The binder covers a largely nonpolar surface of the ribonuclease VapC from Gemmatimonadota, where strands and proline-containing loops lie beside alanine-rich helices. It is a helical minibinder of 93 residues. All structures and binding outcomes described here come from prediction, and none has been measured.

Target sequence: MIPAGTPILLDTNILIYLARGGAASERLEARFGLRSRPLTPWISVVTVGEMLAFAERNSWGRRRVDAMQQLISELVVVDIRTDAVLHAYAAVDTHMTRAGTRMDQQNDVWIAATASAMGAVLLTTDRDFDPLHPTHLKREWIDPQSLS

Starting binder: MSYEEFLLKYGIYTEEQIEKAKKIKEKLKEMLEKPELSLDELVEVVDEAKKYKNPAAEVFKQVVKALKQGKSKRAKKALNEYYEYSANNPIAR

Computed backbone of the complex, before any changes:
Amino acid sequence: MIPAGTPILLDTNILIYLARGGAASERLEARFGLRSRPLTPWISVVTVGEMLAFAERNSWGRRRVDAMQQLISELVVVDIRTDAVLHAYAAVDTHMTRAGTRMDQQNDVWIAATASAMGAVLLTTDRDFDPLHPTHLKREWIDPQSLS
Amino acid sequence: MSYEEFLLKYGIYTEEQIEKAKKIKEKLKEMLEKPELSLDELVEVVDEAKKYKNPAAEVFKQVVKALKQGKSKRAKKALNEYYEYSANNPIAR
């Protein structure tokens, strides 16, 4: 459980669960209250791009794309073009490189940098962020099987 | 290394931005000790946070919105939890 005043940044997989709806979406809402929180969750602009790509790869129809876009419009989209996010990107990327624990996808570095610069807890189903916790960012890991 | 040290080491925020964020934290403490949030004081905090590119500006904007919607108890609870979440850090984490 994450306190209501805690800023949350959602990774792409969490947003995909919410956009698909169904049991996983209901369990996320029951556990975290993402639509009932007084502080609207944040997403990186990179996540918006990933959501659009995911919809294309999975051949989503107009109704599902429209619902996804409505969901995104209800969140705060954080731009990567700020000095804070850019510097955080360099710090995260350097740390992962020096530790020999490179992320599989470069977009995950941007998402981590966004959460780091914003001081938000990253909500994620991905263990790739673990080497950054807690110094570069705080993250709440969700077992994807707990959403089935 | 502390989050503040991390932010400064990598130039994520400047020393001036960190100092101003600390002053905002002191102001939040004073505001939260009162039984009700002052909309005027909170708007001033939003403006100061924006001026120094403090990411908390977004948090404070959302608390202002909740106050304007008459959700005063919810707004104060959220701001108090944000204050506690940020602990001794000038930028929340």

The binder's first helix and the following loop meet the target's helices around Ala88 and Ala117. Binder helix 4 crosses target Leu39, Trp42 and Met118, while helix 5 follows the target's loops at Pro7 and Pro38. Each variant is made from the current lead, initially the starting binder, and compared with it. Residues are the binder's unless marked as the target's.

## Variant 1

In p.Tyr3His/p.Val59Leu/p.Ala78Leu, three contact sites change. Tyr3 hydrogen-bonds to the backbone of target Ser116, Val59 rests on target Leu39 and Trp42, and Ala78 meets target Pro38. Predicted binding is much weaker. The binder cannot be placed reliably, so its new contacts are unknown, though the larger leucines may crowd the interface.

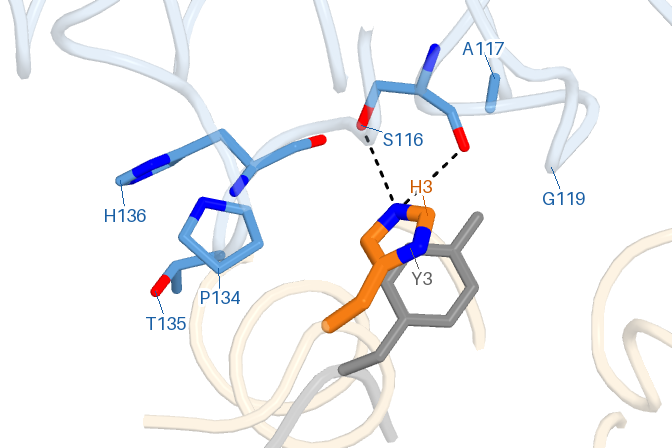
The p.Tyr3His site, with the old side chain gray, the new one orange, and target residues including Ser116 and His136 blue. Throughout, dashed lines are the polar contacts of just the one model drawn; the text follows the consensus of the predictions, so the two can differ.

## Variant 2

Next, p.Glu58Lys/p.Ala78Phe/p.Tyr85Lys alters Ala78 and two other contacts. Glu58 lies against target Trp42 and Val76, while Tyr85 covers target Thr6, Pro7 and Val121 and bonds to the backbone of target Gly119. The set is predicted to be severely damaging, and no dependable arrangement emerges. Lysines may suit these nonpolar patches poorly, or phenylalanine may be too bulky.

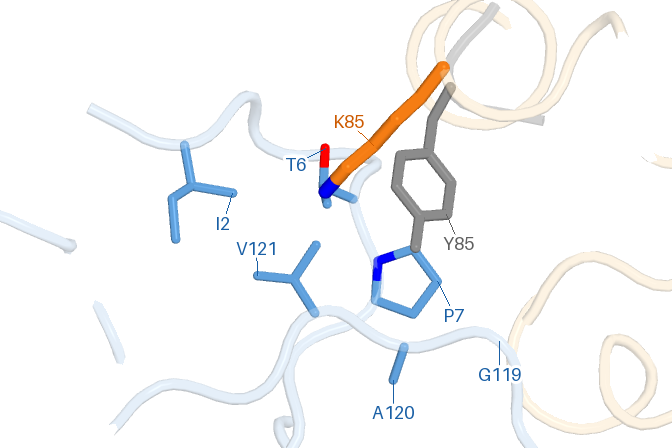
The p.Tyr85Lys substitution, overlaid on the earlier design's pose near target Thr6, Pro7 and Val121.

## Variant 3

Both substitutions in p.Pro55Arg/p.Glu58Gln fall in helix 4, where Pro55 touches target Met118 and Glu58 touches target Trp42 and Val76. This is a far poorer predicted binder, with no trustworthy placement. Proline often suits the start of a helix, and a long, charged arginine might disturb both shape and packing, but its effect is not isolated.

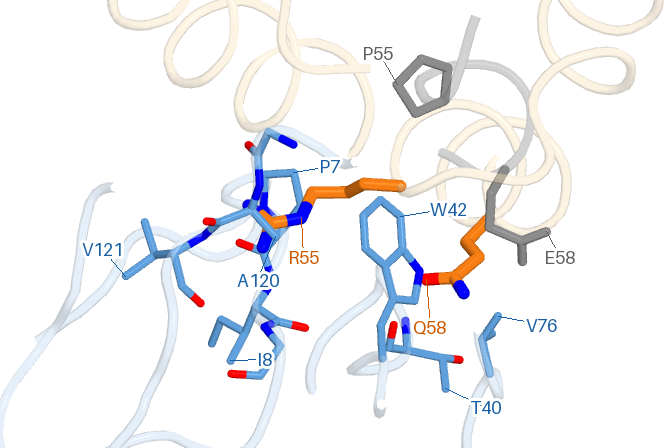
The p.Pro55Arg/p.Glu58Gln pair, overlaid on the earlier design's pose near target Trp42 and Val76.

## Variant 4

The set p.Tyr3Arg/p.Glu58Phe/p.Glu81Asp revisits Tyr3, bonded to target Ser116, and Glu58, on target Trp42 and Val76. It also shortens Glu81, which bonds to the backbone of target Ala4 and Gly5. Predicted binding is stronger, and this variant becomes the current lead.

Arg3 keeps the backbone bond. Phe58 retains both neighbours and adds target Met118. Asp81 still touches target Gly5 but lacks the hydrogen bonds, and Phe6 loses target Ala91. Replacing a charge with an aromatic ring on a hydrophobic patch is the likeliest benefit, although all three substitutions arrive together.

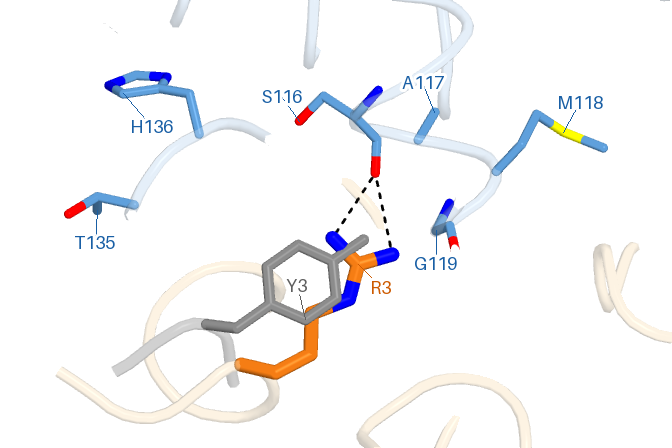
The p.Tyr3Arg site beside target Ser116 and His136.

## Variant 5

With p.Arg3Glu/p.Phe6Glu/p.Tyr85Phe, acids replace Arg3, bonded to target Ser116, and Phe6, against target His136. Tyr85, bonded to target Gly119, loses its hydroxyl. The combination is predicted to destabilize the complex greatly.

Glu3 forms a salt bridge with target Lys138, Glu6 only grazes target Thr135, and Phe85 lies along target Gly5, Thr6 and Pro7. The salt bridge and new contacts from Tyr10 and Arg93 apparently cannot replace helix 1's former packing and backbone bond.

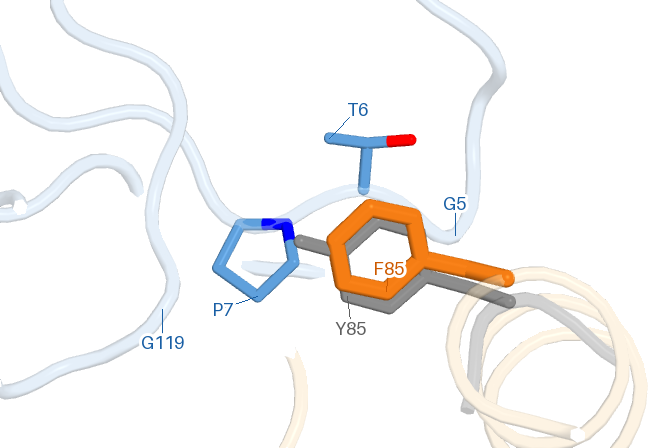
The p.Tyr85Phe site with target Gly5, Thr6, Pro7 and Gly119.

## Variant 6

In p.Pro55Tyr/p.Phe58Ile/p.Asp81Tyr, the outgoing Pro55 and Phe58 share target Met118, Phe58 also covers target Trp42 and Val76, and Asp81 touches target Gly5. Predicted binding is far weaker, and the binder's position is uncertain. A second setback involving Pro55 suggests that proline matters, though losing the ring at 58 or adding bulk at 81 could also contribute.

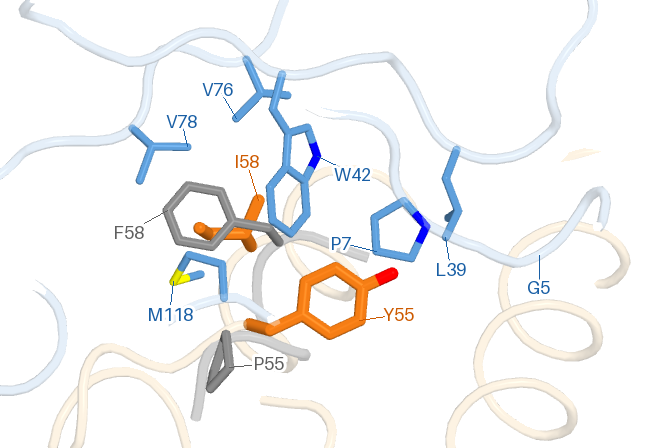
The p.Pro55Tyr/p.Phe58Ile pair near target Trp42, Val76 and Met118.

## Variant 7

The pair p.Arg3His/p.Val59Met replaces the arginine bonded to target Ser116 and the valine against target Leu39 and Trp42. It is expected to hurt considerably. His3 makes no lasting contact, and Met59 keeps only target Leu39. Arg74 also loses its bond to target Ser36, and Tyr82 leaves target Pro7. Histidine may be too short to reach, while methionine may displace helix 5.

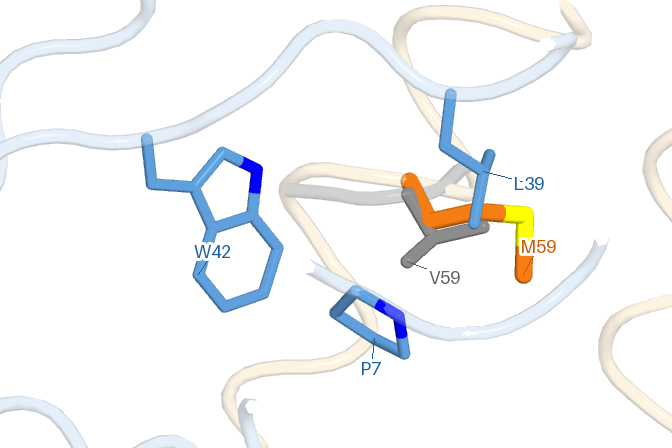
The p.Val59Met site among target Pro7, Leu39 and Trp42.

## Variant 8

Here p.Phe6Tyr/p.Val59Tyr/p.Lys68Leu changes Phe6, on target His136, Val59, on target Leu39 and Trp42, and Lys68, which has no stable target contact. The result is a much poorer predicted binder.

Tyr6 gains hydrogen bonds to target Ser116 and His136, while Tyr59 trades target Trp42 for target Pro7. Leucine, methionine and tyrosine at 59 have all accompanied large losses, suggesting a space sized for valine, although none is tested alone.

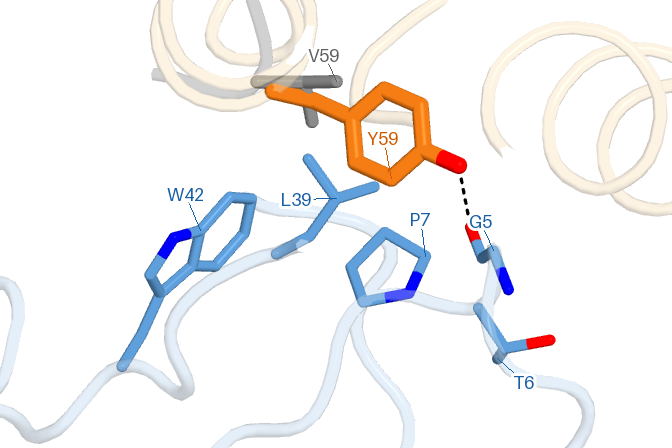
The p.Val59Tyr site with target Pro7, Leu39 and Trp42.

## Variant 9

The substitutions p.Ile12Met/p.Phe58His/p.Tyr85Phe span three patches. Loop residue Ile12 nestles among target Ala84, His87, Ala88 and Ala117, Phe58 covers the patch around target Trp42, and Tyr85 lies on target Thr6 and Pro7. They are predicted to be tolerated, with little change, and the current lead stays.

Met12 keeps target Ala84 and Ala88, His58 keeps target Trp42 and Val76, and Phe85 packs without the bond to target Gly119. Similar side-chain character probably preserves enough packing, and new contacts from Tyr10 and Asp81 may offset the losses.

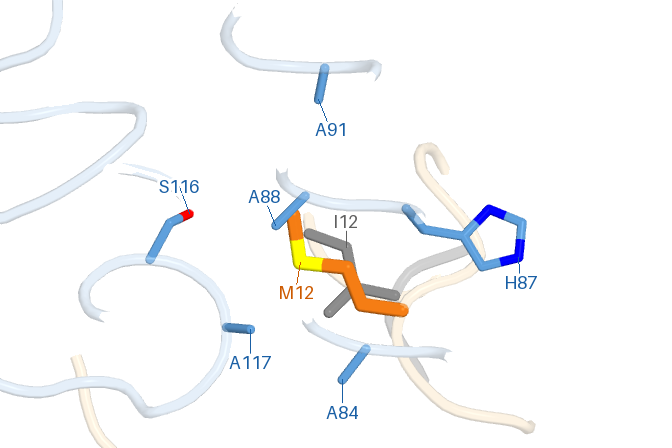
The p.Ile12Met site facing target Ala84, His87, Ala88 and Ala117.

## Variant 10

Neither residue replaced in p.Val45Leu/p.Asn54Leu consistently touches the target. Val45 sits in helix 3, and Asn54 in the loop before helix 4. The pair is predicted to be advantageous and is carried into the current lead.

The leucines also stay off the target, yet Phe6 regains target Ala91, and Asp81 bonds to the backbone of target Ala4 and Gly5. Direct contacts by the leucines cannot explain the gain. Better packing within the binder may position its helices more favorably.

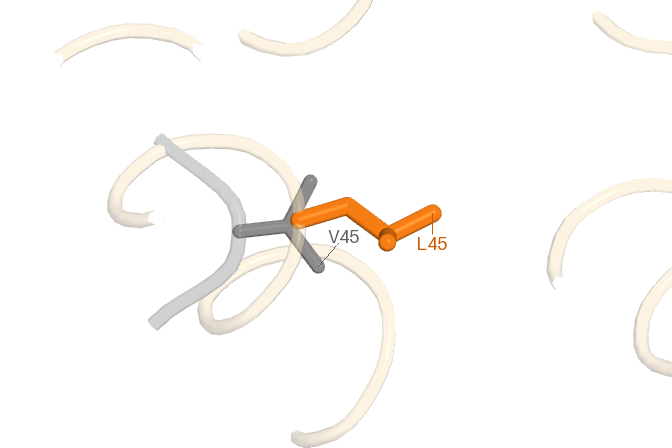
The p.Val45Leu site, with no target residue close enough to draw.

## Variant 11

In p.Ala56Gly/p.Asn80Glu, Ala56 of helix 4 and Asn80 of helix 5 both lack persistent target contacts. Predicted binding is weaker. Their replacements make none either, and Arg93 moves away from the like-charged target Lys138, so the contacts offer no explanation. Glycine's flexibility may loosen helix 4.

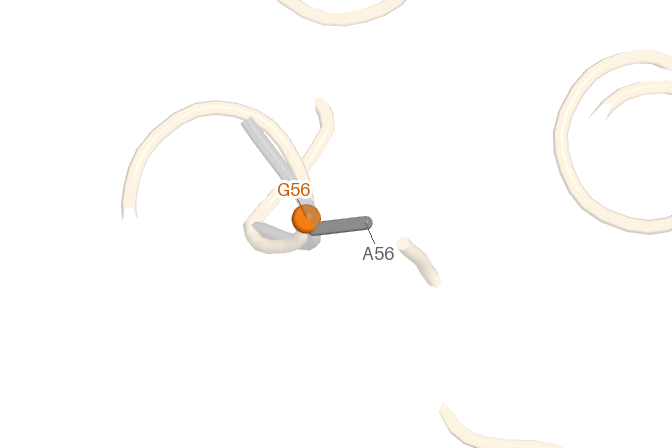
The p.Ala56Gly site, with no target residue within drawing range.

## Variant 12

Three alanines grow in p.Ala66Leu/p.Ala78Leu/p.Ala87Lys. Ala78 touches target Pro38 and Leu39 in the current lead, whereas Ala66 in helix 4 and Ala87 in a loop have no regular target partner. The set is predicted to destabilize the complex.

Leu66 brushes target Pro38, Leu78 keeps only that proline, and Lys87 stays clear. Gln62 exchanges its bonds to target Trp42 and the target Thr40 backbone for one to the target Pro38 backbone, and Arg74 releases target Ser36. Added bulk probably shifts the fit against this loop.

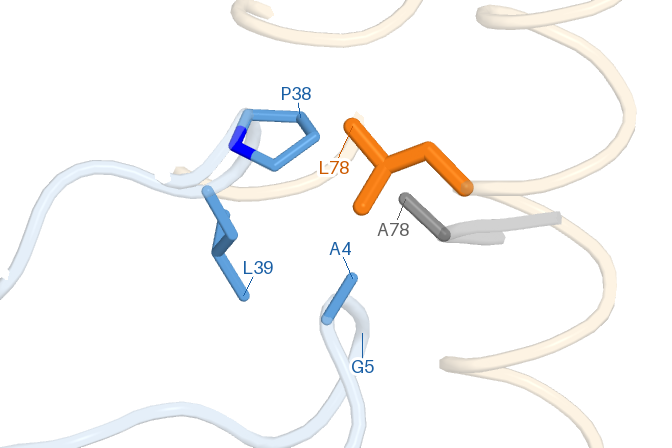
The p.Ala78Leu site near target Pro38 and Leu39.

## Variant 13

The pair p.Ala66Leu/p.Ala78Leu again replaces the noncontacting Ala66 and the Ala78 on target Pro38 and Leu39, this time leaving Ala87 intact. It is a poorer predicted binder than the current lead, so the loss does not require Lys87. Leu78 keeps both neighbours and Leu66 makes no steady contact, but Gln62 loses the same two bonds. One or both leucines probably disturb its alignment.

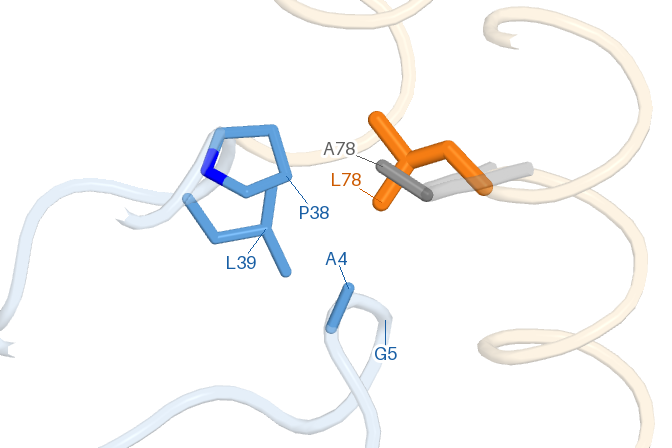
The p.Ala78Leu site with target Ala4, Gly5, Pro38 and Leu39.

## Variant 14

Three charged residues change in p.Arg74Leu/p.Asp81His/p.Arg93Phe. Arg74 bonds to the target Ser36 backbone and touches target Pro38, Asp81 bonds to target Ala4 and Gly5, and the terminal Arg93 lies near target Lys138. Predicted binding is essentially unchanged, and the current lead is retained.

Leu74 still rests on target Pro38, His81 bonds to target Ala4 and touches target Gly5, and Phe93 finds no partner. The bond to target Ser36 seems dispensable here, though relief of charge repulsion could mask its loss.

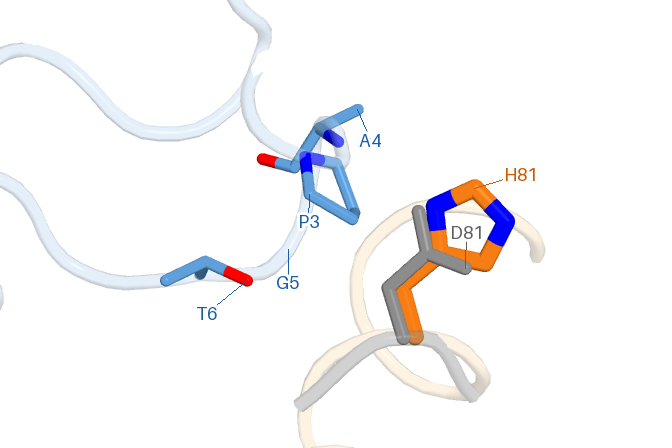
The p.Asp81His site beside target Pro3, Ala4 and Gly5.

## Variant 15

With p.Ile12Lys/p.Arg93Leu, the outgoing residues are Ile12, among target Ala84, His87, Ala88 and Ala117, and Arg93, near target Lys138. The pair is predicted to be highly damaging. Lys12 keeps only target His87, Leu93 has no lasting contact, and Asp81 loses its backbone bonds. Because variants with Met12 or without Arg93 are tolerated, a charge on the alanine-rich patch is the likely cause.

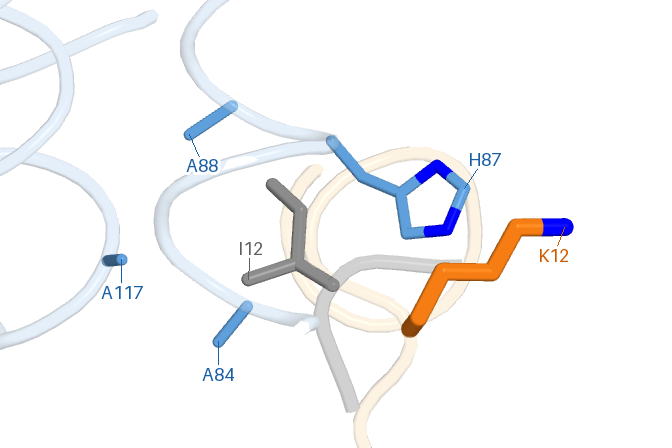
The p.Ile12Lys site facing target Ala84, His87, Ala88 and Ala117.

## Variant 16

In p.Ala56Gly/p.Arg74Lys, Ala56 has no regular target contact, while Arg74 engages target Ser36 and Pro38. These substitutions are expected to hurt. Gly56 remains out of contact, and Lys74 merely skims target Pro38. Since a variant with Leu74 is tolerated and both Gly56 variants fare worse, glycine is the stronger suspect, though reduced packing at 74 may contribute.

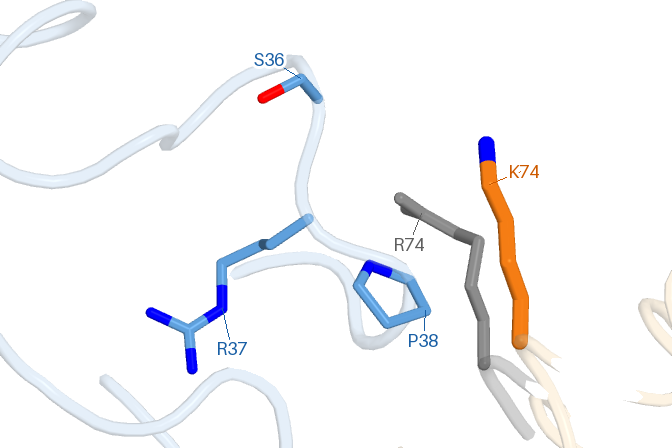
The p.Arg74Lys site near target Ser36, Arg37 and Pro38.

## The resulting design

The best design is variant 10, which carries p.Tyr3Arg/p.Val45Leu/p.Asn54Leu/p.Glu58Phe/p.Glu81Asp. Its predicted binding is far stronger than the starting binder's, and its interface is modelled with confidence.

Final binder: MSREEFLLKYGIYTEEQIEKAKKIKEKLKEMLEKPELSLDELVELVDEAKKYKLPAAFVFKQVVKALKQGKSKRAKKALNDYYEYSANNPIAR

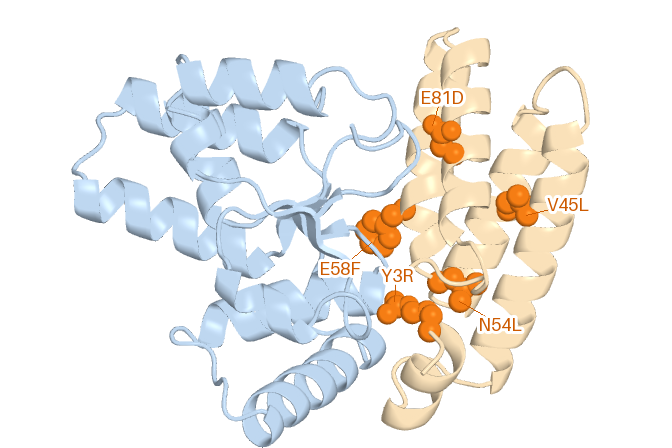
The whole final complex, with the target pale blue, the binder pale orange, and side chains that differ from the start as orange spheres.

## What this target wants

Because substitutions come in groups, preferences at single positions are inferences. The predictions favor nonpolar packing, with isoleucine or methionine at 12 on the target's alanine-rich helices, a ring at 58 against target Trp42 and Val76, and aromatics at 6 and 85 beside target His136 and Pro7 respectively. They also favor compact Pro55, Val59 and Ala78, and the leucine pair at 45 and 54 behind the interface.

Around this packing, the favored design hydrogen-bonds to the target's backbone through Arg3, Tyr13, Gln62 and Asp81, while positions 74, 81 and 93 allow some variation. The predictions argue against charge at 6, 12 or 85, glycine at 56, and extra bulk at 55, at 59, or at 66 and 78 together.